Q: The target is an acetyltransferase from Bacillales, possibly a single domain of it: MIIDNLESVKFRAAQRADLNFIAELESAPENAVFIQPWSIQKHELSLSNPDIRYFIIEAVPDDSPVGYIILAGLCSPHDSLELTRIVISRKGGGYGTAAFRLLKKWAFENVSANRLWLDVKTHNERAIYLYKKMGFTLEGTLRDCIKSGDTYESLHIMSLLRSEYD

The starting binder is a nanobody, numbered sequentially along its chain: EVKLVESGGGLVQPGGSLRLSCAASGSISRFNTMGWYRQTPGKQRDLVADIFIDGSTYYGDSVKGRFTISRDNTKNTVYLQMNSLKPEDTAVYYCYGETVKGDDYWGQGTQVTVSS

Predicted structure:
Amino acid sequence: MIIDNLESVKFRAAQRADLNFIAELESAPENAVFIQPWSIQKHELSLSNPDIRYFIIEAVPDDSPVGYIILAGLCSPHDSLELTRIVISRKGGGYGTAAFRLLKKWAFENVSANRLWLDVKTHNERAIYLYKKMGFTLEGTLRDCIKSGDTYESLHIMSLLRSEYD
Amino acid sequence: EVKLVESGGGLVQPGGSLRLSCAASGSISRFNTMGWYRQTPGKQRDLVADIFIDGSTYYGDSVKGRFTISRDNTKNTVYLQMNSLKPEDTAVYYCYGETVKGDDYWGQGTQVTVSS
């Protein structure tokens, strides 16, 4: 699935062979503080689920993998699409911003979603800043919804509406 | 086409204050984000401050607590109040605006010089 190539990245549908790359990226120390890694088995089940879409983010023009995206809610009767994960392997190259521009275009123009939403750990200040810059609005906070060792963490819920995109 | 024009730059002594203004030729409600970057010669632009459409703000680490960004929607103007200025704040300051689709608009810049 190739959308307008004015960006420094493109999306490719993920295959089972990509799951090692995804698992390694999730387990990297810089990411593990913000996301919970899934088992390979969970990724395999998700990859075959028609409600879920996996993309590999590839740098243009060399096609090297620089991240991945997981979306859920393709079968939602409410036109509400969840960005379950977005992880970039190379920080500082503008890949996150470029990936979000393509994702917003895909979600609102190709899938015709009304709502694109996500959750984010409240201490993940870099991600929250990026999401606000991408146009997401804070809807609320799920207090102490994640047990992390002997402590608890909270999630912000953020969303972007089609009317705000247009 | 919206144009962004900065004003209020100049020469100021260390510890002094300046207020920068960024006037837009059209409605600033089209921008999800407006803000300020600064650049010294030979270096990349650094984030100074963002103001989002919901009124929340974000500051670069080096200016937090000293600078305040605000907006006046009736005047289509964004302000940067700079207090406790230091020599390292010397730079060209650029106003910018960004739409949800990612279209960027930049001013031409205004020089701020902090020197005794």
């Amino acid at each position: 699935m190739i959308i307008d190539n004015l960006e420094s990245v493109k999306f490719r549908a993920a295959q089972r062979a990509d799951l090692n790359f995804i698992a390694e990226l999730e387990s990297a120390p810089e990411n593990a503080v913000f996301i919970q890694p899934w088992s390979i088995q969970k990724h395999e089940l998700s990859l075959s689920n028609p409600d879920i879409r996996y993309f590999i983010i590839e740098a243009v023009p060399d096609d090297s993998p620089v991240g991945y995206i997981i979306l859920a809610g393709l079968c939602s009767p409410h036109d509400s699409l969840e960005l379950t994960r977005i992880v970039i392997s190379r920080k500082g190259g503008g890949y996150g911003t470029a990936a979000f521009r393509l994702l917003k275009k895909w979600a609102f123009e190709n899938v015709s979603a009304n709502r694109l939403w996500l959750d984010v750990k409240t201490h993940n200040e870099r991600a929250i800043y990026l999401y606000k810059k991408m146009g997401f609005t804070l809807e609320g906070t799920l207090r102490d919804c994640i047990k992390s060792g002997d402590t608890y963490e909270s999630l912000h819920i953020m969303s972007l509406l089609r009317s705000e995109y247009d | 086409e919206v144009k962004l024009v900065e004003s209020g730059g100049g020469l100021v002594q260390p510890g002094g204050s300046l207020r920068l203004s960024c006037a837009a030729s059209g409605s600033i409600s089209r921008f999800n984000t407006m803000g300020w970057y600064r650049q010294t010669p030979g270096k990349q632009r650094d984030l100074v401050a963002d103001i989002f459409i919901d009124g929340s703000t974000y500051y670069g680490d080096s200016v937090k607590g000293r600078f305040t960004i605000s907006r006046d929607n009736t005047k289509n103007t964004v302000y940067l109040q700079m207090n406790s200025l230091k020599p390292e704040d010397t730079a060209v300051y650029y106003c910018y605006g960004e739409t949800v689709k990612g279209d960027d608009y930049w001013g031409q810049g205004t020089q701020v010089t902090v020197s005794s």

A: All structures and binding effects here are computed, not measured.

Q: Is the binder change N32E, in CDR1, predicted to enhance affinity, reduce it or leave it alone?

A: Reduce it sharply. N32 hydrogen-bonds to the backbone of target K132 and K133, whereas the variant has no reliable pose. A longer, charged side chain may not fit so close to that backbone.

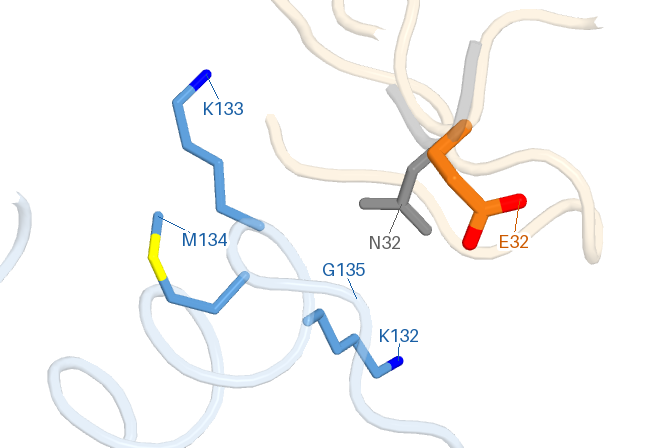
N32E overlaid on the earlier pose near target K132 and K133, with the old side chain gray, the new one orange and target residues blue. Here and below, any dashes link polar atoms that lie close in one sampled model; only those that persist from model to model count as bonds in the text.

Q: Does the variant with Y58R in CDR2 and G102A in CDR3 show better predicted affinity than the running best?

A: No, far worse. Y58 rests against target Y129, and G102 grazes target R101. The variant cannot be placed with confidence, and either change could be responsible.

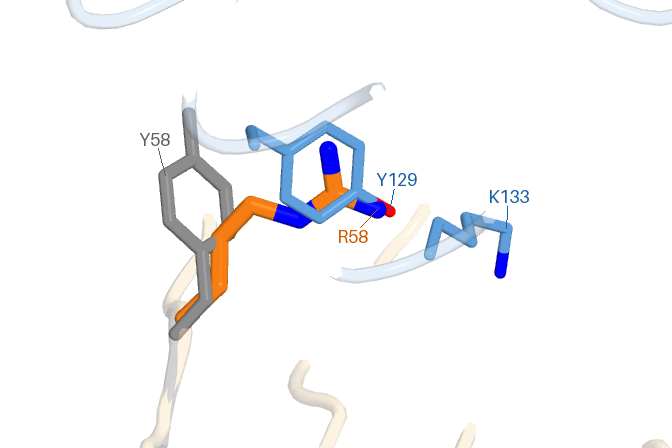
Y58R overlaid on the earlier pose, with target Y129 and K133.

Q: Up, down or flat: predicted binding after E98M in CDR3?

A: Up, making this the running best. E98 forms salt bridges with target R101 and K133, while methionine packs against target K133 and M134. Binder Y96 loses its hydrogen bond to K133, but framework Y37 gains one, and binder T33 now packs there too. This spot seems to prefer nonpolar contact to charge pairing.

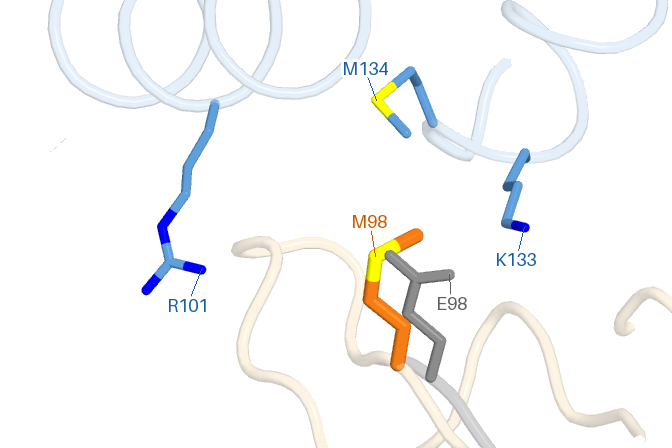
E98M with target R101, K133 and M134.

Q: Is modelled binding lower or higher after Y58F with Y96S in CDR3?

A: Essentially the same, so neither change is kept. F58 still lies against target Y129, suggesting the hydroxyl is dispensable. S96 gives up the tyrosine's packing on target K133, and binder M98 loses contact with target M134, at little apparent net cost.

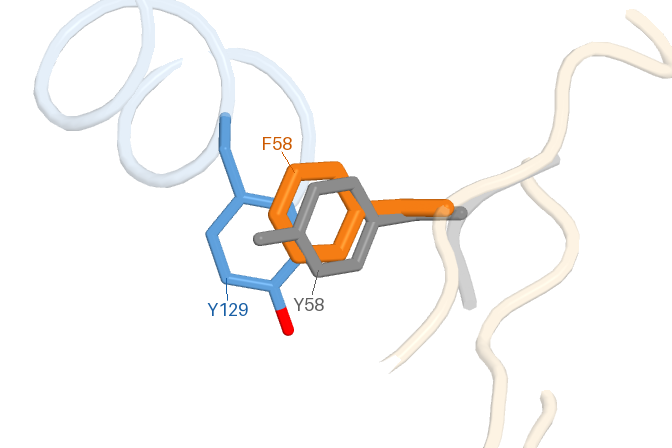
Y58F with target Y129.

Q: How would you categorise N32W with T33Y, both in CDR1?

A: Strongly affinity-reducing, by prediction. Both original residues hydrogen-bond to the target backbone at K133, and N32 also at K132. No dependable pose emerges with the two large rings, perhaps because they crowd this close approach, though their effects cannot be separated.

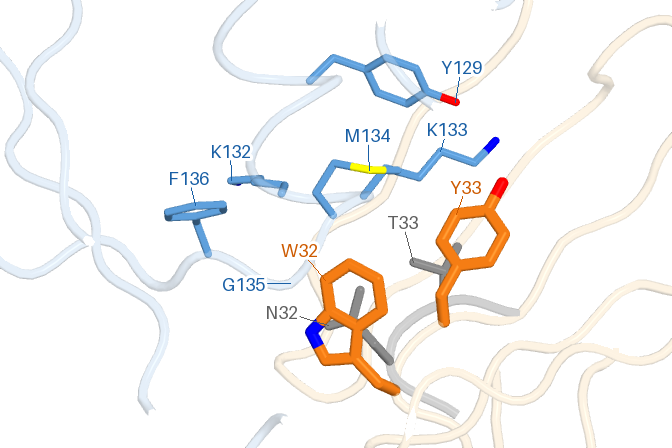
N32W and T33Y overlaid on the earlier pose, with target Y129 and K132 through F136.

Q: Does Y58V improve on the running best's predicted affinity?

A: No, it weakens it. Valine still touches target Y129, but binder D50 loses its salt bridge to target K133. A short, branched side chain probably covers the target's ring less well than another ring does.

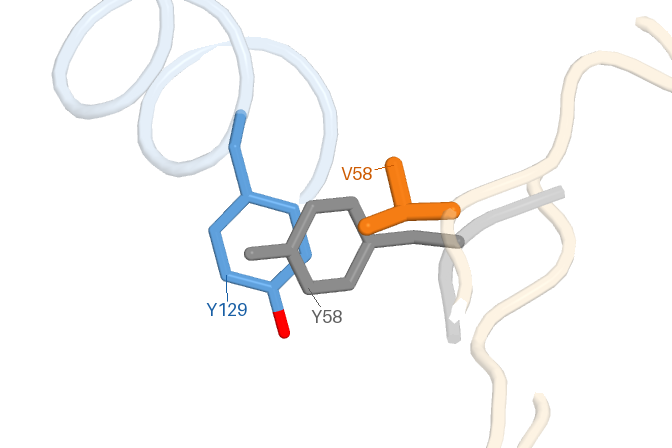
Y58V with target Y129.

Q: Does computed binding go up, go down or stay flat with D50L and F52Y in CDR2?

A: Far down, with no trustworthy pose. D50 hydrogen-bonds to target Y129 and pairs with target K133, while F52 packs against both and target K132. Leucine cannot make those polar bonds, a plausible cause, but the added hydroxyl at 52 may also matter.

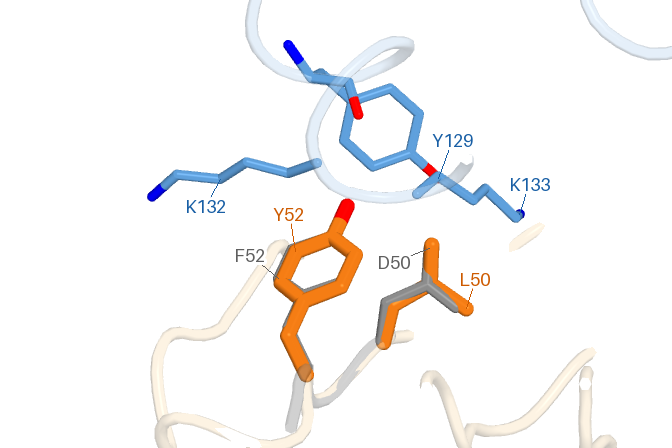
D50L and F52Y overlaid on the earlier pose, with target Y129, K132 and K133.

Q: Is predicted binding lower or higher after I53K in CDR2 with Y96F?

A: Higher, and both changes join the running best. I53 has no consistent contact, whereas lysine just reaches target G135, T137 and E164. F96 touches target K133 more lightly than tyrosine does. A positive charge near E164 may help, but these faint contacts do not show which change matters.

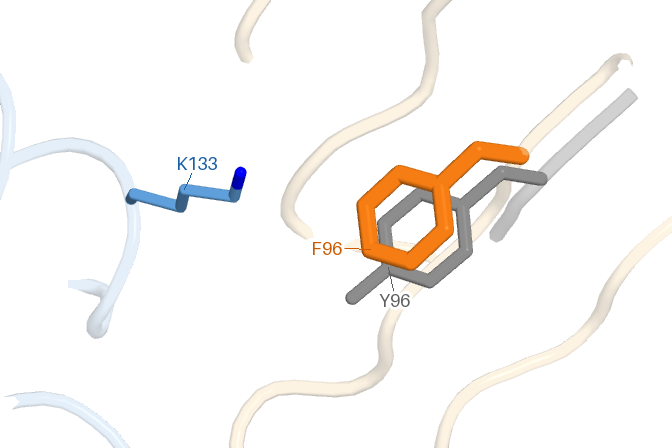
Y96F with target K133.

Q: Which category fits F52W with F96M?

A: Affinity-neutral in the prediction, so the running best stays. W52 keeps the packing on target Y129, K132 and K133 and adds a hydrogen bond to the K132 backbone. M96, like phenylalanine, only brushes K133. Binder T33 loses its hydrogen bond and packing there, so gains and losses may cancel.

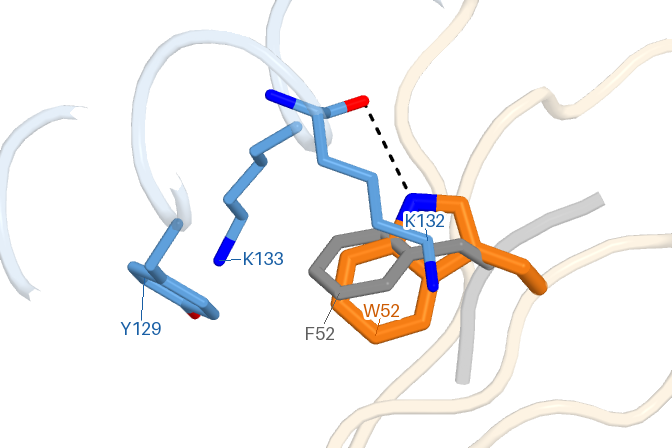
F52W with target Y129, K132 and K133.

Q: Is affinity expected to be enhanced by D50F with F52E?

A: No, greatly diminished, and the pose becomes uncertain. The pair removes both D50's polar bonds to target Y129 and K133 and the ring that F52 lays against them. An acid and a ring are still present, but apparently they cannot trade places.

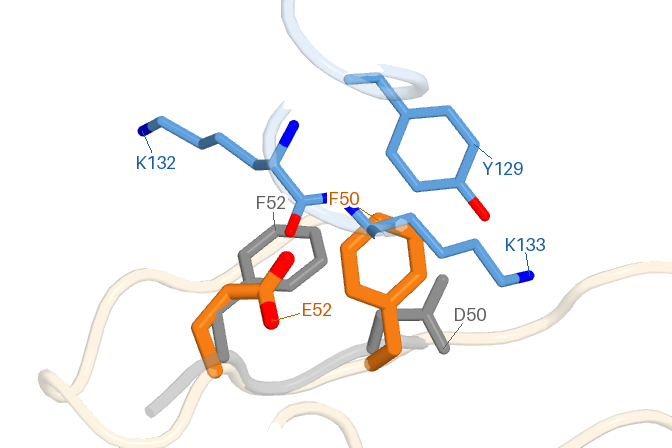
D50F and F52E overlaid on the earlier pose, with target Y129, K132 and K133.

Q: Up, down or flat for modelled binding with Y58L?

A: Down. Leucine packs against target Y129 as tyrosine does, so the contacts alone do not explain the drop. Together with valine and phenylalanine, it suggests that a flat aromatic face matters more than being hydrophobic.

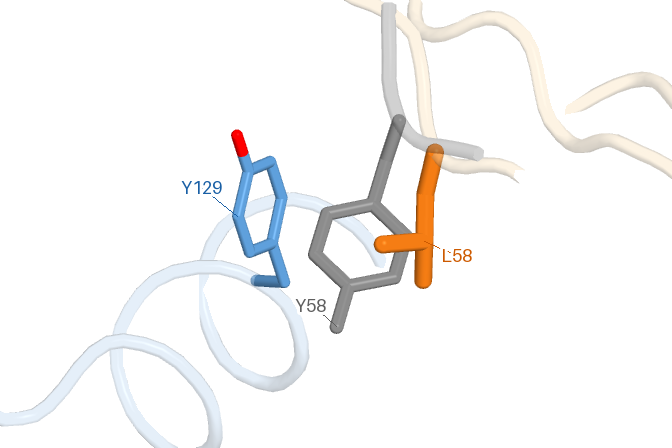
Y58L with target Y129.

Q: Does N32L leave predicted binding lower or higher?

A: Much lower. Leucine packs on target K133 in place of asparagine's backbone hydrogen bonds. Binder T33 loses its own bond to K133, and binder V100 loses contact with target L160, although binder D54 gains a salt bridge to target K132. Leucine's nonpolar bulk may shift the neighbouring loops.

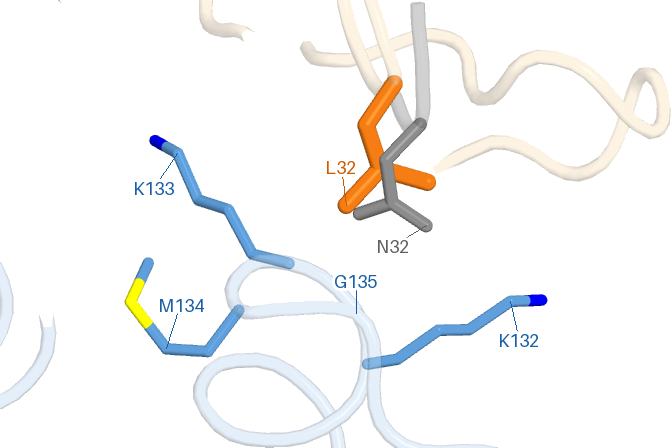
N32L with target K132, K133, M134 and G135.

Q: How would you classify Y58F with K101R in CDR3?

A: As neutral for predicted affinity, so neither is carried forward. F58 again keeps its contact with target Y129. Arginine packs on target Y165 as lysine does, and adds a hydrogen bond to its backbone and salt bridges to target E109 and D166. These extra bonds bring no evident gain, perhaps because they compete with water.

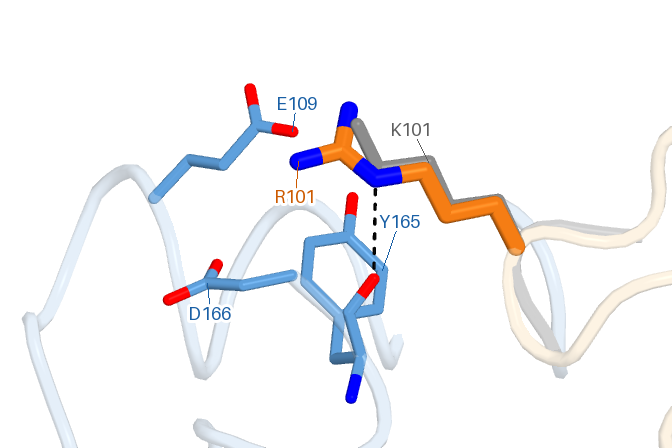
K101R with target E109, Y165 and D166.

Q: Does N32A with D104E in CDR3 give better computed affinity than the running best?

A: Yes, and it becomes the running best. Alanine gives up the backbone hydrogen bonds and sits lightly against target K132 through G135. E104 reaches a salt bridge with target R101, where the shorter aspartate has no lasting contact. Binder K53 now packs on target G135 and pairs with target E164, while binder D50 loses its bridge to target K133. Neither change can take sole credit, but small size at 32 appears to matter more than hydrogen bonding.

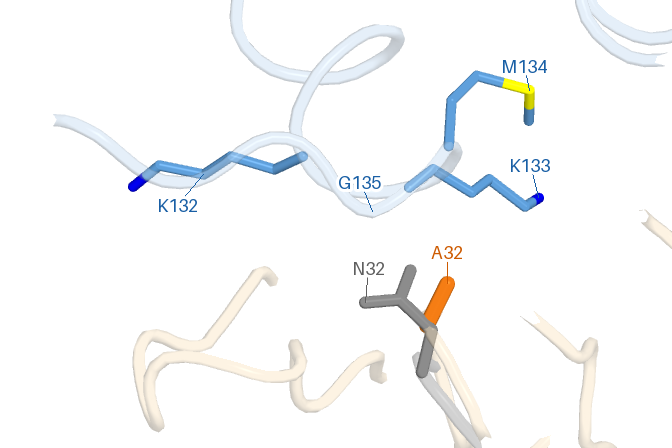
N32A with target K132, K133, M134 and G135.

Q: Is predicted binding up, down or flat after S56Y in CDR2?

A: Down. Serine hydrogen-bonds to target K132, whereas tyrosine only packs against it. Binder D54 gains a salt bridge to that lysine, but a small polar partner at 56 still seems to suit it better.

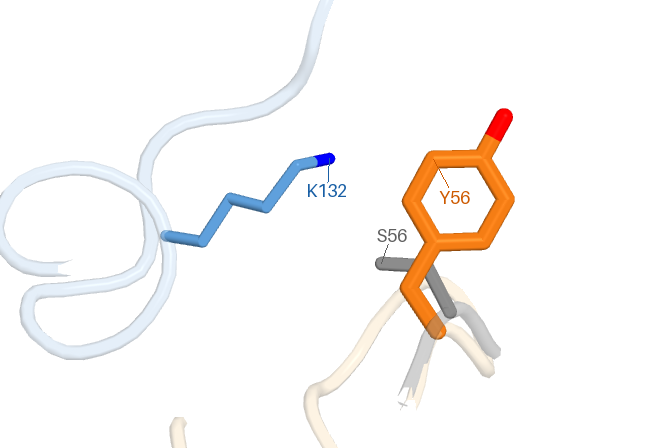
S56Y with target K132.

Q: Is modelled binding lower or higher with K101N?

A: Lower. Both residues pack on target Y165, so the contacts give no clear reason. Since arginine is tolerated, length or positive charge near target E109 and D166 may count.

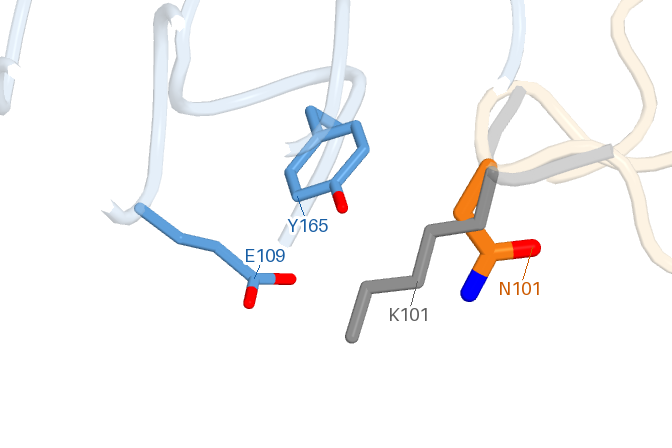
K101N with target E109 and Y165.

Q: Which design is best overall?

A: The one carrying N32A, I53K, Y96F, E98M and D104E. It has a confidently modelled interface and is predicted to bind far better than the start.

Its sequence is: EVKLVESGGGLVQPGGSLRLSCAASGSISRFATMGWYRQTPGKQRDLVADIFKDGSTYYGDSVKGRFTISRDNTKNTVYLQMNSLKPEDTAVYYCFGMTVKGDEYWGQGTQVTVSS

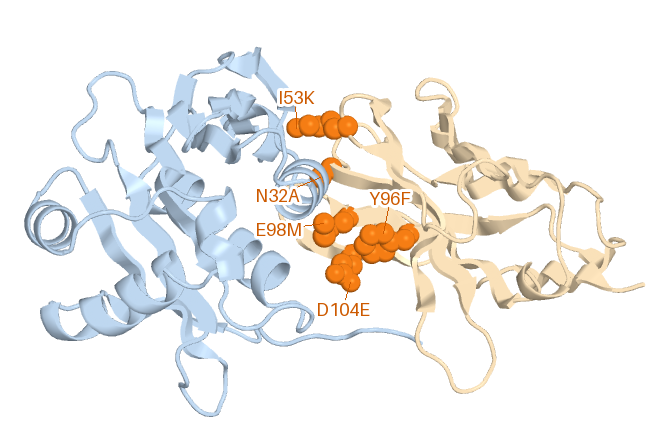
The final complex, with the target pale blue, the binder pale orange and side chains that differ from the start as orange spheres.

Q: What does this target want from a binder?

A: The predictions favor a close fit around the target's helical Y129, K132, K133 and M134. On the binder, that means aromatic rings at 52 and 58, an aspartate at 50 bonding to target Y129, and a small polar residue at 56 for target K132. Binder T33 and Y37 hydrogen-bond to target K133, and nonpolar methionine does better than glutamate at 98. Position 96 seems tolerant.

Beside this patch, binder V100 packs on target L160, E164 and Y165, and a long, basic side chain is favored at 101. Binder K53 and E104 complement target E164 and R101, although each arrives alongside another change.

The predictions argue against large side chains at 32, aliphatic ones at 58, tyrosine at 56 and asparagine at 101. Hydrophobic replacements at 50 also look risky, though they appear only together with changes at 52.